Target, a DUF86-containing protein from Rhodospirillales (possibly one domain of it): MRAMTQKDWRVRVEDMLEAIDRIESYVDGMNTAQFVADSRTQDAVIRNLEILGEASKRIPFDIIQRHPELPWSRIGDMRNILVHEYHSVDPEIILDAARNDLPPLVAPLKTLLADKG

Starting design, a 73-residue minibinder: PPPRYRGLSPADQALAFALLLYKLELQRLARAGDRGSFEEQVRERRAEFASRGVSPRTRARFERLVARLRARQ

Predicted complex (target, then binder):
Amino acid sequence: MRAMTQKDWRVRVEDMLEAIDRIESYVDGMNTAQFVADSRTQDAVIRNLEILGEASKRIPFDIIQRHPELPWSRIGDMRNILVHEYHSVDPEIILDAARNDLPPLVAPLKTLLADKG
Amino acid sequence: PPPRYRGLSPADQALAFALLLYKLELQRLARAGDRGSFEEQVRERRAEFASRGVSPRTRARFERLVARLRARQ
Repeated sequence: MRAMTQKDWRVRVEDMLEAIDRIESYVDGMNTAQFVADSRTQDAVIRNLEILGEASKRIPFDIIQRHPELPWSRIGDMRNILVHEYHSVDPEIILDAARNDLPPLVAPLKTLLADKG
Repeated sequence: PPPRYRGLSPADQALAFALLLYKLELQRLARAGDRGSFEEQVRERRAEFASRGVSPRTRARFERLVARLRARQ
């Protein structure tokens, strides 16, 4: 297969950052009870977690290897679980992920965009 | 630049998405009624959190999930 161009993989990283930003926006100002009662927001968050995981799987291996600080395989594993089981996932697990697991990705992903690599 | 979420230790940040996957797997095992595997995972995660210096707040959130899932087994 032809190697992905420099521009193409940066678009995938931008897709990841945008998905994270949307999720943060969707849950901003909600408490747990509000989120548990809001299936529409739950679905929107889950969809963007899937988008995040799909974009991460399209990042070339050589880029992944240069940035081991990011949990590439785990993000992909999350997407695989969510595609098949989103109806059964505890909303509190989803909210906790949105608030605690996504923010640590932002700075490393922005650093990755600066990579001339 | 500093993390957006204050109070996250480097150990907590390094476990990003690992914690999510652990919680999802525990939920799956609880729903399947596989108590043996559930308890094994809980023991392994507790040992890992202690050795890696995971914050008390993060450990407490994990324990609340464990307790909730046990009550439903």

The site was a largely helical surface where the target's nonpolar M78, I81, I93 and A97 lay beside a loop at V89 and D90 and the acidic E92 and D96. The binder faced it with helices 1 and 3 and an N-terminal loop. All structures were computer models, and the effects on binding were predicted from them rather than measured. Each step was made on the baseline, meaning the best design up to that point.

## Step 1: R4->E

In the R4->E variant, the predicted bond with the target was about as strong as in the baseline. Reversing the charge of this binder loop residue removed its salt bridge to target E24, while binder A16 picked up target D101. The salt bridge probably contributed little. R4 was retained.

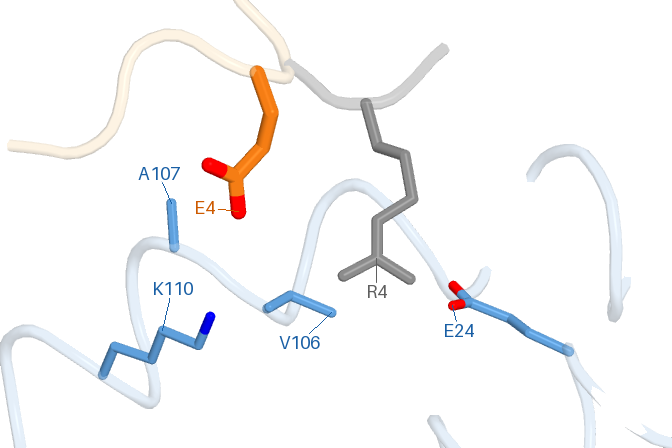
R4->E near target E24, V106, A107 and K110, with the old side chain in gray, the new one in orange and target residues in blue. Each close-up shows one of several predicted models, with close polar atoms joined by dashes; a bond that most other predictions lack is treated as absent in the text.

## Step 2: R31->A

Versus the baseline, R31->A was predicted to bind worse. On binder helix 1, arginine had hydrogen-bonded to target S88, whereas alanine made no lasting contact. Binder L24 also lost target V89, and new contacts from binder Y5 and R28 did not compensate. A side chain long enough to reach S88 may have steadied this edge, and R31 stayed.

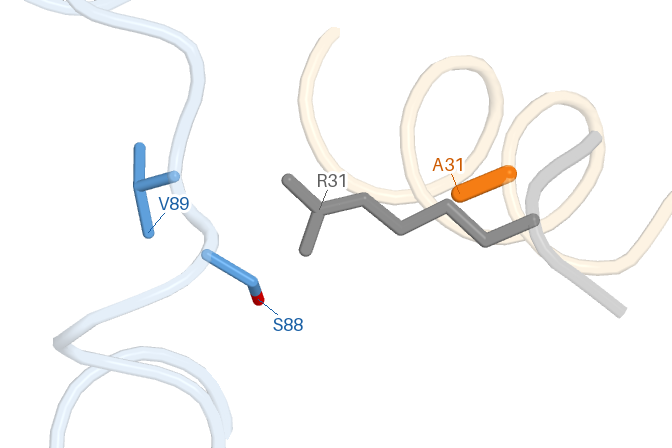
R31->A beside target S88 and V89.

## Step 3: L20->V

The computed read on L20->V was probably no real difference in affinity. Leucine on binder helix 1 had touched target M78 and A97, and the shorter valine reached only A97. Leucine's contact with M78 therefore seemed to add little. The mutation was not kept.

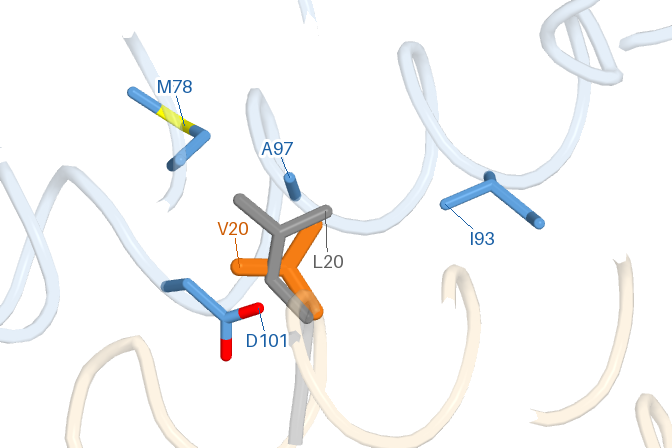
L20->V among target M78, I93, A97 and D101.

## Step 4: R68->H

With R68->H, the modelled complex seemed about as tightly bound as the baseline. This position on binder helix 3 exchanged salt bridges with target D90 and E92 for a hydrogen bond to D90. A polar contact apparently served as well as a full charge here. The baseline did not change.

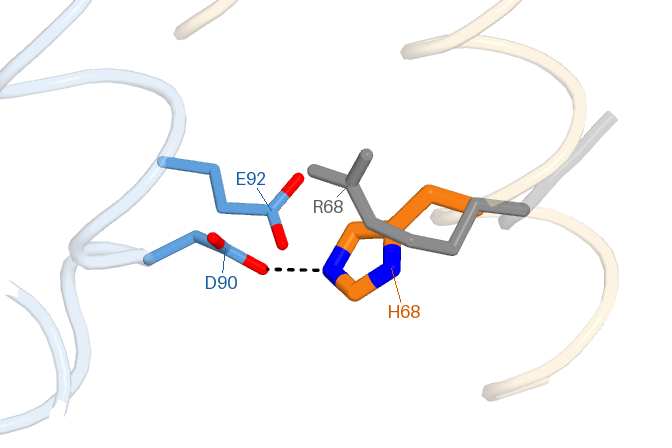
R68->H next to target D90 and E92.

## Step 5: K23->R and R61->K

The predicted verdict on K23->R with R61->K was reduced binding. Binder K23 (helix 1) and R61 (helix 3) had both formed salt bridges with target D96, and had touched target I93 and N100 respectively. Both swaps preserved charge, but the variant could not be placed reliably on the target, so contacts could not explain the loss. Both were dropped.

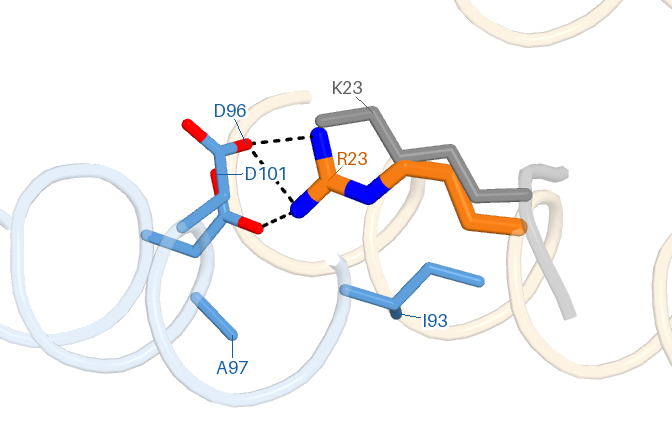
K23->R with target I93, D96, A97 and D101.

## Step 6: A18->E and L20->F

In the variant with A18->E and L20->F, predicted binding was stronger than in the baseline. On binder helix 1, F20 kept leucine's contacts with target M78 and A97 and extended to L49, I93, I94 and D101. Binder E18 only grazed target R74, against which alanine had rested. The aromatic ring plausibly filled a mostly nonpolar hollow that leucine and valine had left partly empty, although this step did not separate the two mutations. Both entered the baseline.

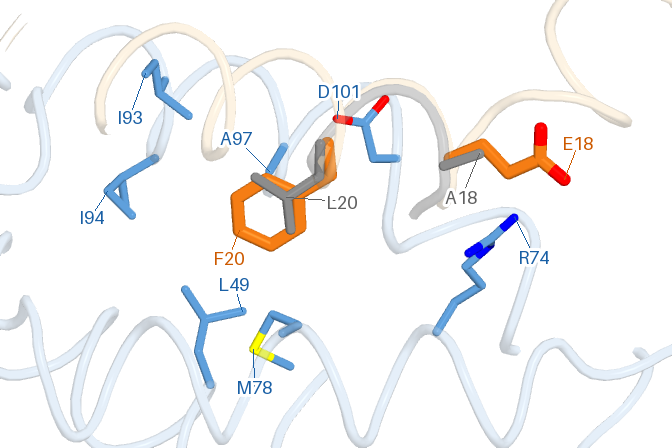
L20->F and A18->E with target L49, R74, M78, I93, I94, A97 and D101.

## Step 7: Q27->N

Versus the new baseline, Q27->N was computed to bind better. Like glutamine, asparagine on binder helix 1 hydrogen-bonded to the backbone of target S88 and D90 and touched I93. Elsewhere, binder E18 gained a salt bridge to target R74 and binder L65 met target E92 and D96, though binder R31 lost its hydrogen bond to S88. The shorter amide may have let both helices settle more snugly. N27 was carried forward.

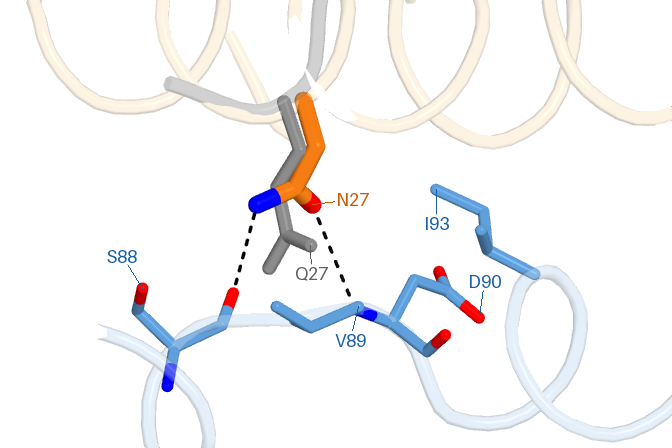
Q27->N beside target S88, V89, D90 and I93.

## Step 8: K23->L

The read on K23->L was a probable gain in predicted affinity. Lysine on binder helix 1 had lain against target I93 and formed salt bridges with D96 and D101. Leucine kept only I93, and binder R64 gained a salt bridge to target E92. Stripping water from a charge is costly, so a nonpolar side chain may have suited this spot better despite the lost bridges. L23 joined the baseline.

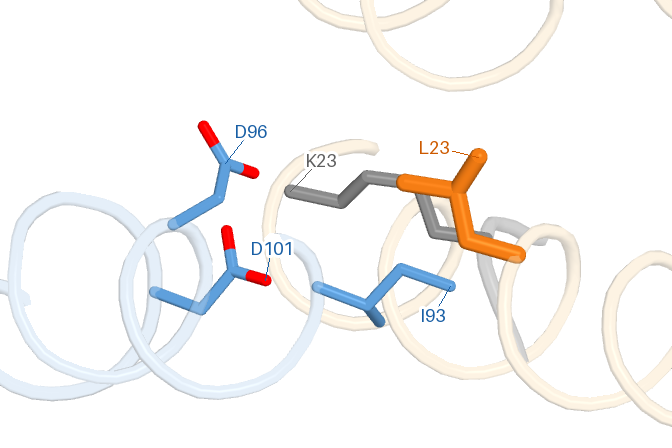
K23->L near target I93, D96 and D101.

## Step 9: L21->R and R61->Y

With L21->R and R61->Y, the modelled complex seemed far more loosely bound. L21 on binder helix 1 had nestled against target R74, D77 and M78, but arginine merely brushed D77 and I81. On helix 3, tyrosine touched target E92 and D96 but lacked R61's salt bridges to D96 and D101. Lost nonpolar packing, lost charge pairing or both could have been responsible. Neither mutation was kept.

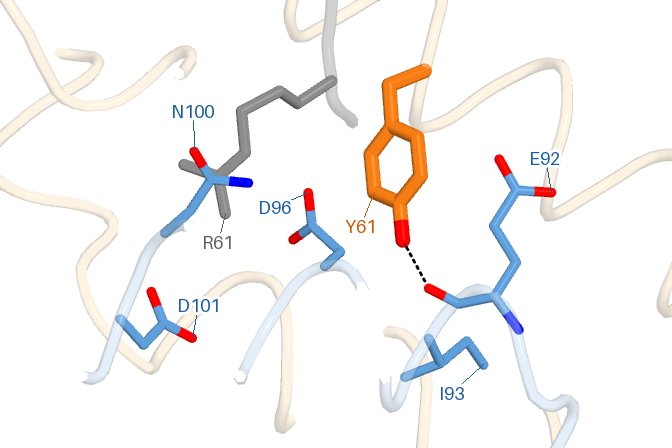
R61->Y with target E92, I93, D96, N100 and D101.

## Step 10: N27->M and R57->Q

The computed verdict on N27->M with R57->Q was greatly reduced binding. Methionine still touched target V89 but could not replace asparagine's hydrogen bonds to the target backbone. On binder helix 3, glutamine lost R57's hydrogen bond to target N100. The missing polar anchors were a likely cause, with each mutation's share unresolved. The baseline stood.

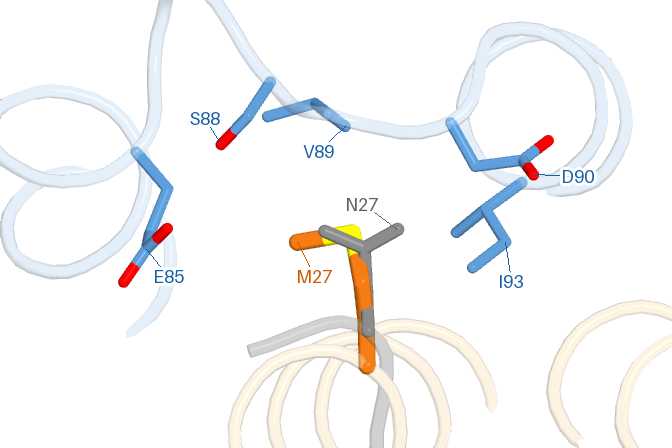
N27->M among target E85, S88, V89, D90 and I93.

## Step 11: L65->Y

In the L65->Y variant, the predicted bond with the target was weaker than in the baseline. Tyrosine on binder helix 3 kept leucine's contacts with target E92, I93 and D96 and even added a hydrogen bond to the E92 backbone. However, binder N27 lost touch with I93, suggesting that the bulkier ring disturbed the neighbouring fit. L65 stayed.

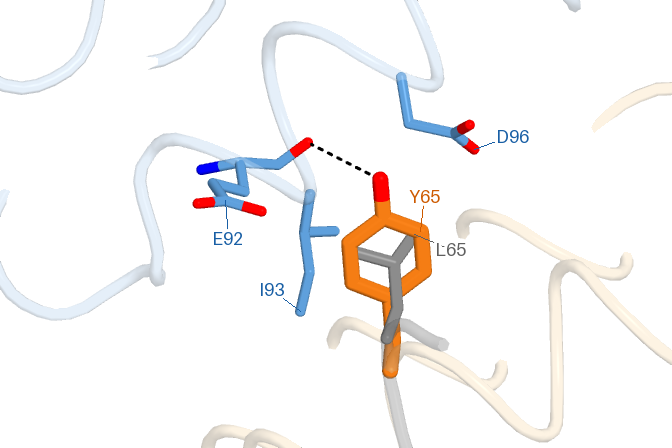
L65->Y against target E92, I93 and D96.

## Step 12: L65->R

Versus the baseline, L65->R was expected to bind worse. Arginine kept target I93 and formed a salt bridge with E92, but left D96, and binder R64 lost its own bridge to E92. The new charge may simply have displaced an existing pairing while sacrificing leucine's compact fit. The mutation was set aside.

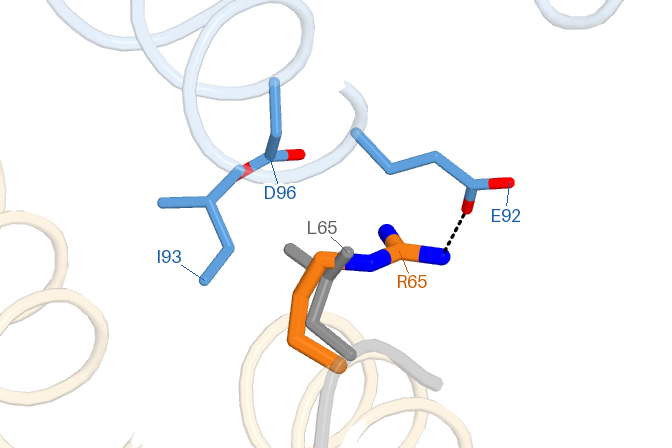
L65->R against target E92, I93 and D96.

## Step 13: R4->K and N27->D

For R4->K with N27->D, the read was probably no real difference in predicted affinity. In the binder loop, R4 had only skimmed target P103, whereas lysine hydrogen-bonded to the backbone of target R99. Aspartate kept the backbone hydrogen bond to target D90 but lost that to S88, and binder R31 gained a salt bridge to target E85. Gains and losses may have cancelled. Neither mutation was adopted.

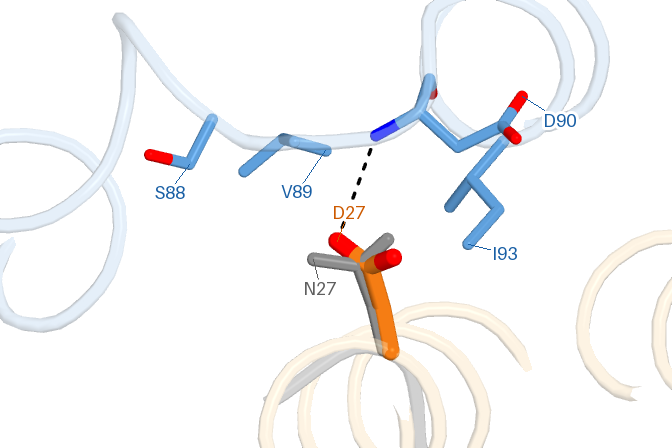
N27->D beside target S88, V89, D90 and I93.

## Step 14: E18->V

With E18->V, the modelled complex seemed about as tightly bound as before. Valine on binder helix 1 still leaned on target R74, without glutamate's salt bridge. That bridge thus appeared dispensable, which pointed to binder F20 as the likelier source of the gain in step 6. E18 remained.

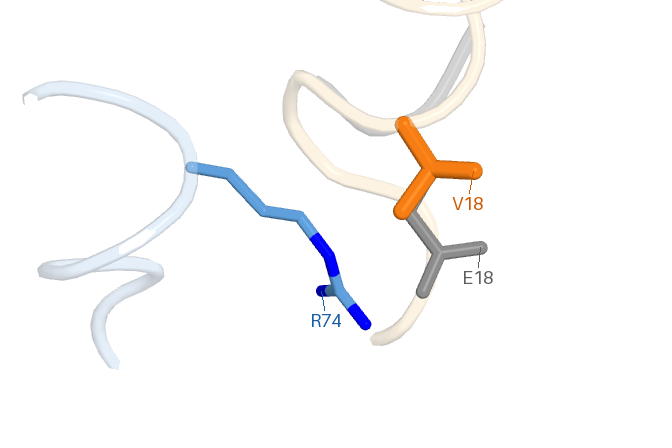
E18->V next to target R74.

## Step 15: L24->K

The predicted verdict on L24->K was sharply reduced binding. Leucine on binder helix 1 had covered target I81 and V89. Lysine kept I81 and formed a salt bridge with target E85, but left V89. Binder F20 shifted from target I94 toward L82 and V89, and binder L21 lost target R74 and M78. A charge in this nonpolar patch probably unseated the central packing. L24 was retained.

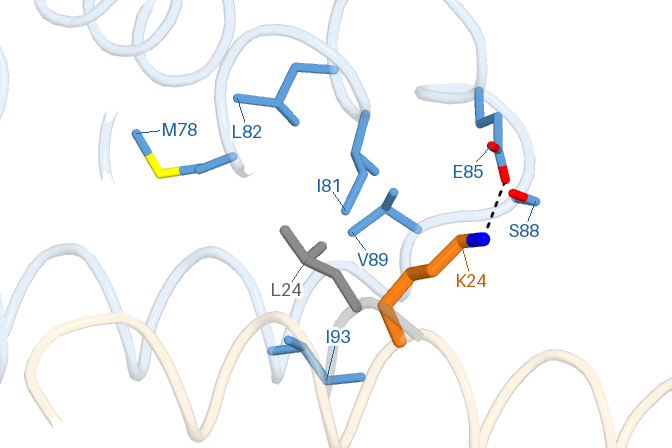
Binder L24->K among target M78, I81, L82, E85 and V89.

## Step 16: A14->W

In the A14->W variant, computed binding was about as strong as in the baseline. Alanine on binder helix 1 had scarcely reached target R74, and tryptophan found no stable contact. The position seemed to lie outside the useful interface, and the mutation was not kept.

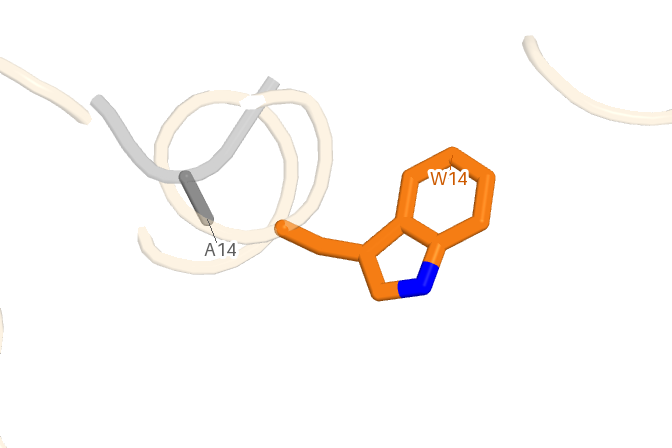
A14->W, with no target residue near enough to be drawn.

## Final design

The best design carried A18->E, L20->F, K23->L and Q27->N, and was predicted to bind far better than the start, with a confidently modelled interface.

Final sequence: PPPRYRGLSPADQALAFELFLYLLELNRLARAGDRGSFEEQVRERRAEFASRGVSPRTRARFERLVARLRARQ

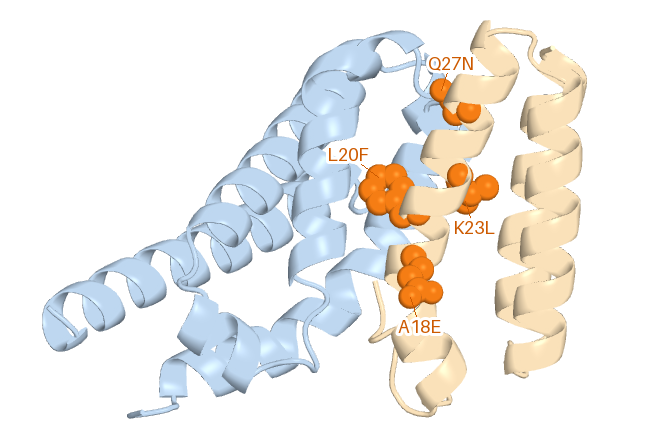
The whole final complex, with the target in pale blue, the binder in pale orange and side chains that differ from the start as orange spheres.

## What the target wanted

The predictions favored a nonpolar face on binder helix 1. An aromatic F20 reached target L49, M78, I93, I94 and A97, with leucines at 21, 23 and 24 covering target M78, I93, I81 and V89. Binder F17 also packed broadly but was never varied. Beside this face, they favored a short polar residue at 27, such as asparagine, bonding to the backbone of target S88 and D90, and arginine over alanine at 31.

On helix 3, they favored a compact leucine at 65 against target I93, surrounded by arginines facing target D90, E92, D96, N100 and D101. Of these, binder R68 tolerated histidine, while R57 and R61 were changed only in pairs of mutations, leaving their individual value uncertain.

The predictions argued against lysine at binder 23 or 24 and against tyrosine or arginine at 65, even though each offered a salt bridge or hydrogen bond. Arginine at 21 and methionine at 27 were also suspect, though neither was tested alone. Single mutations at the peripheral positions 4, 14 and 18 made little predicted difference.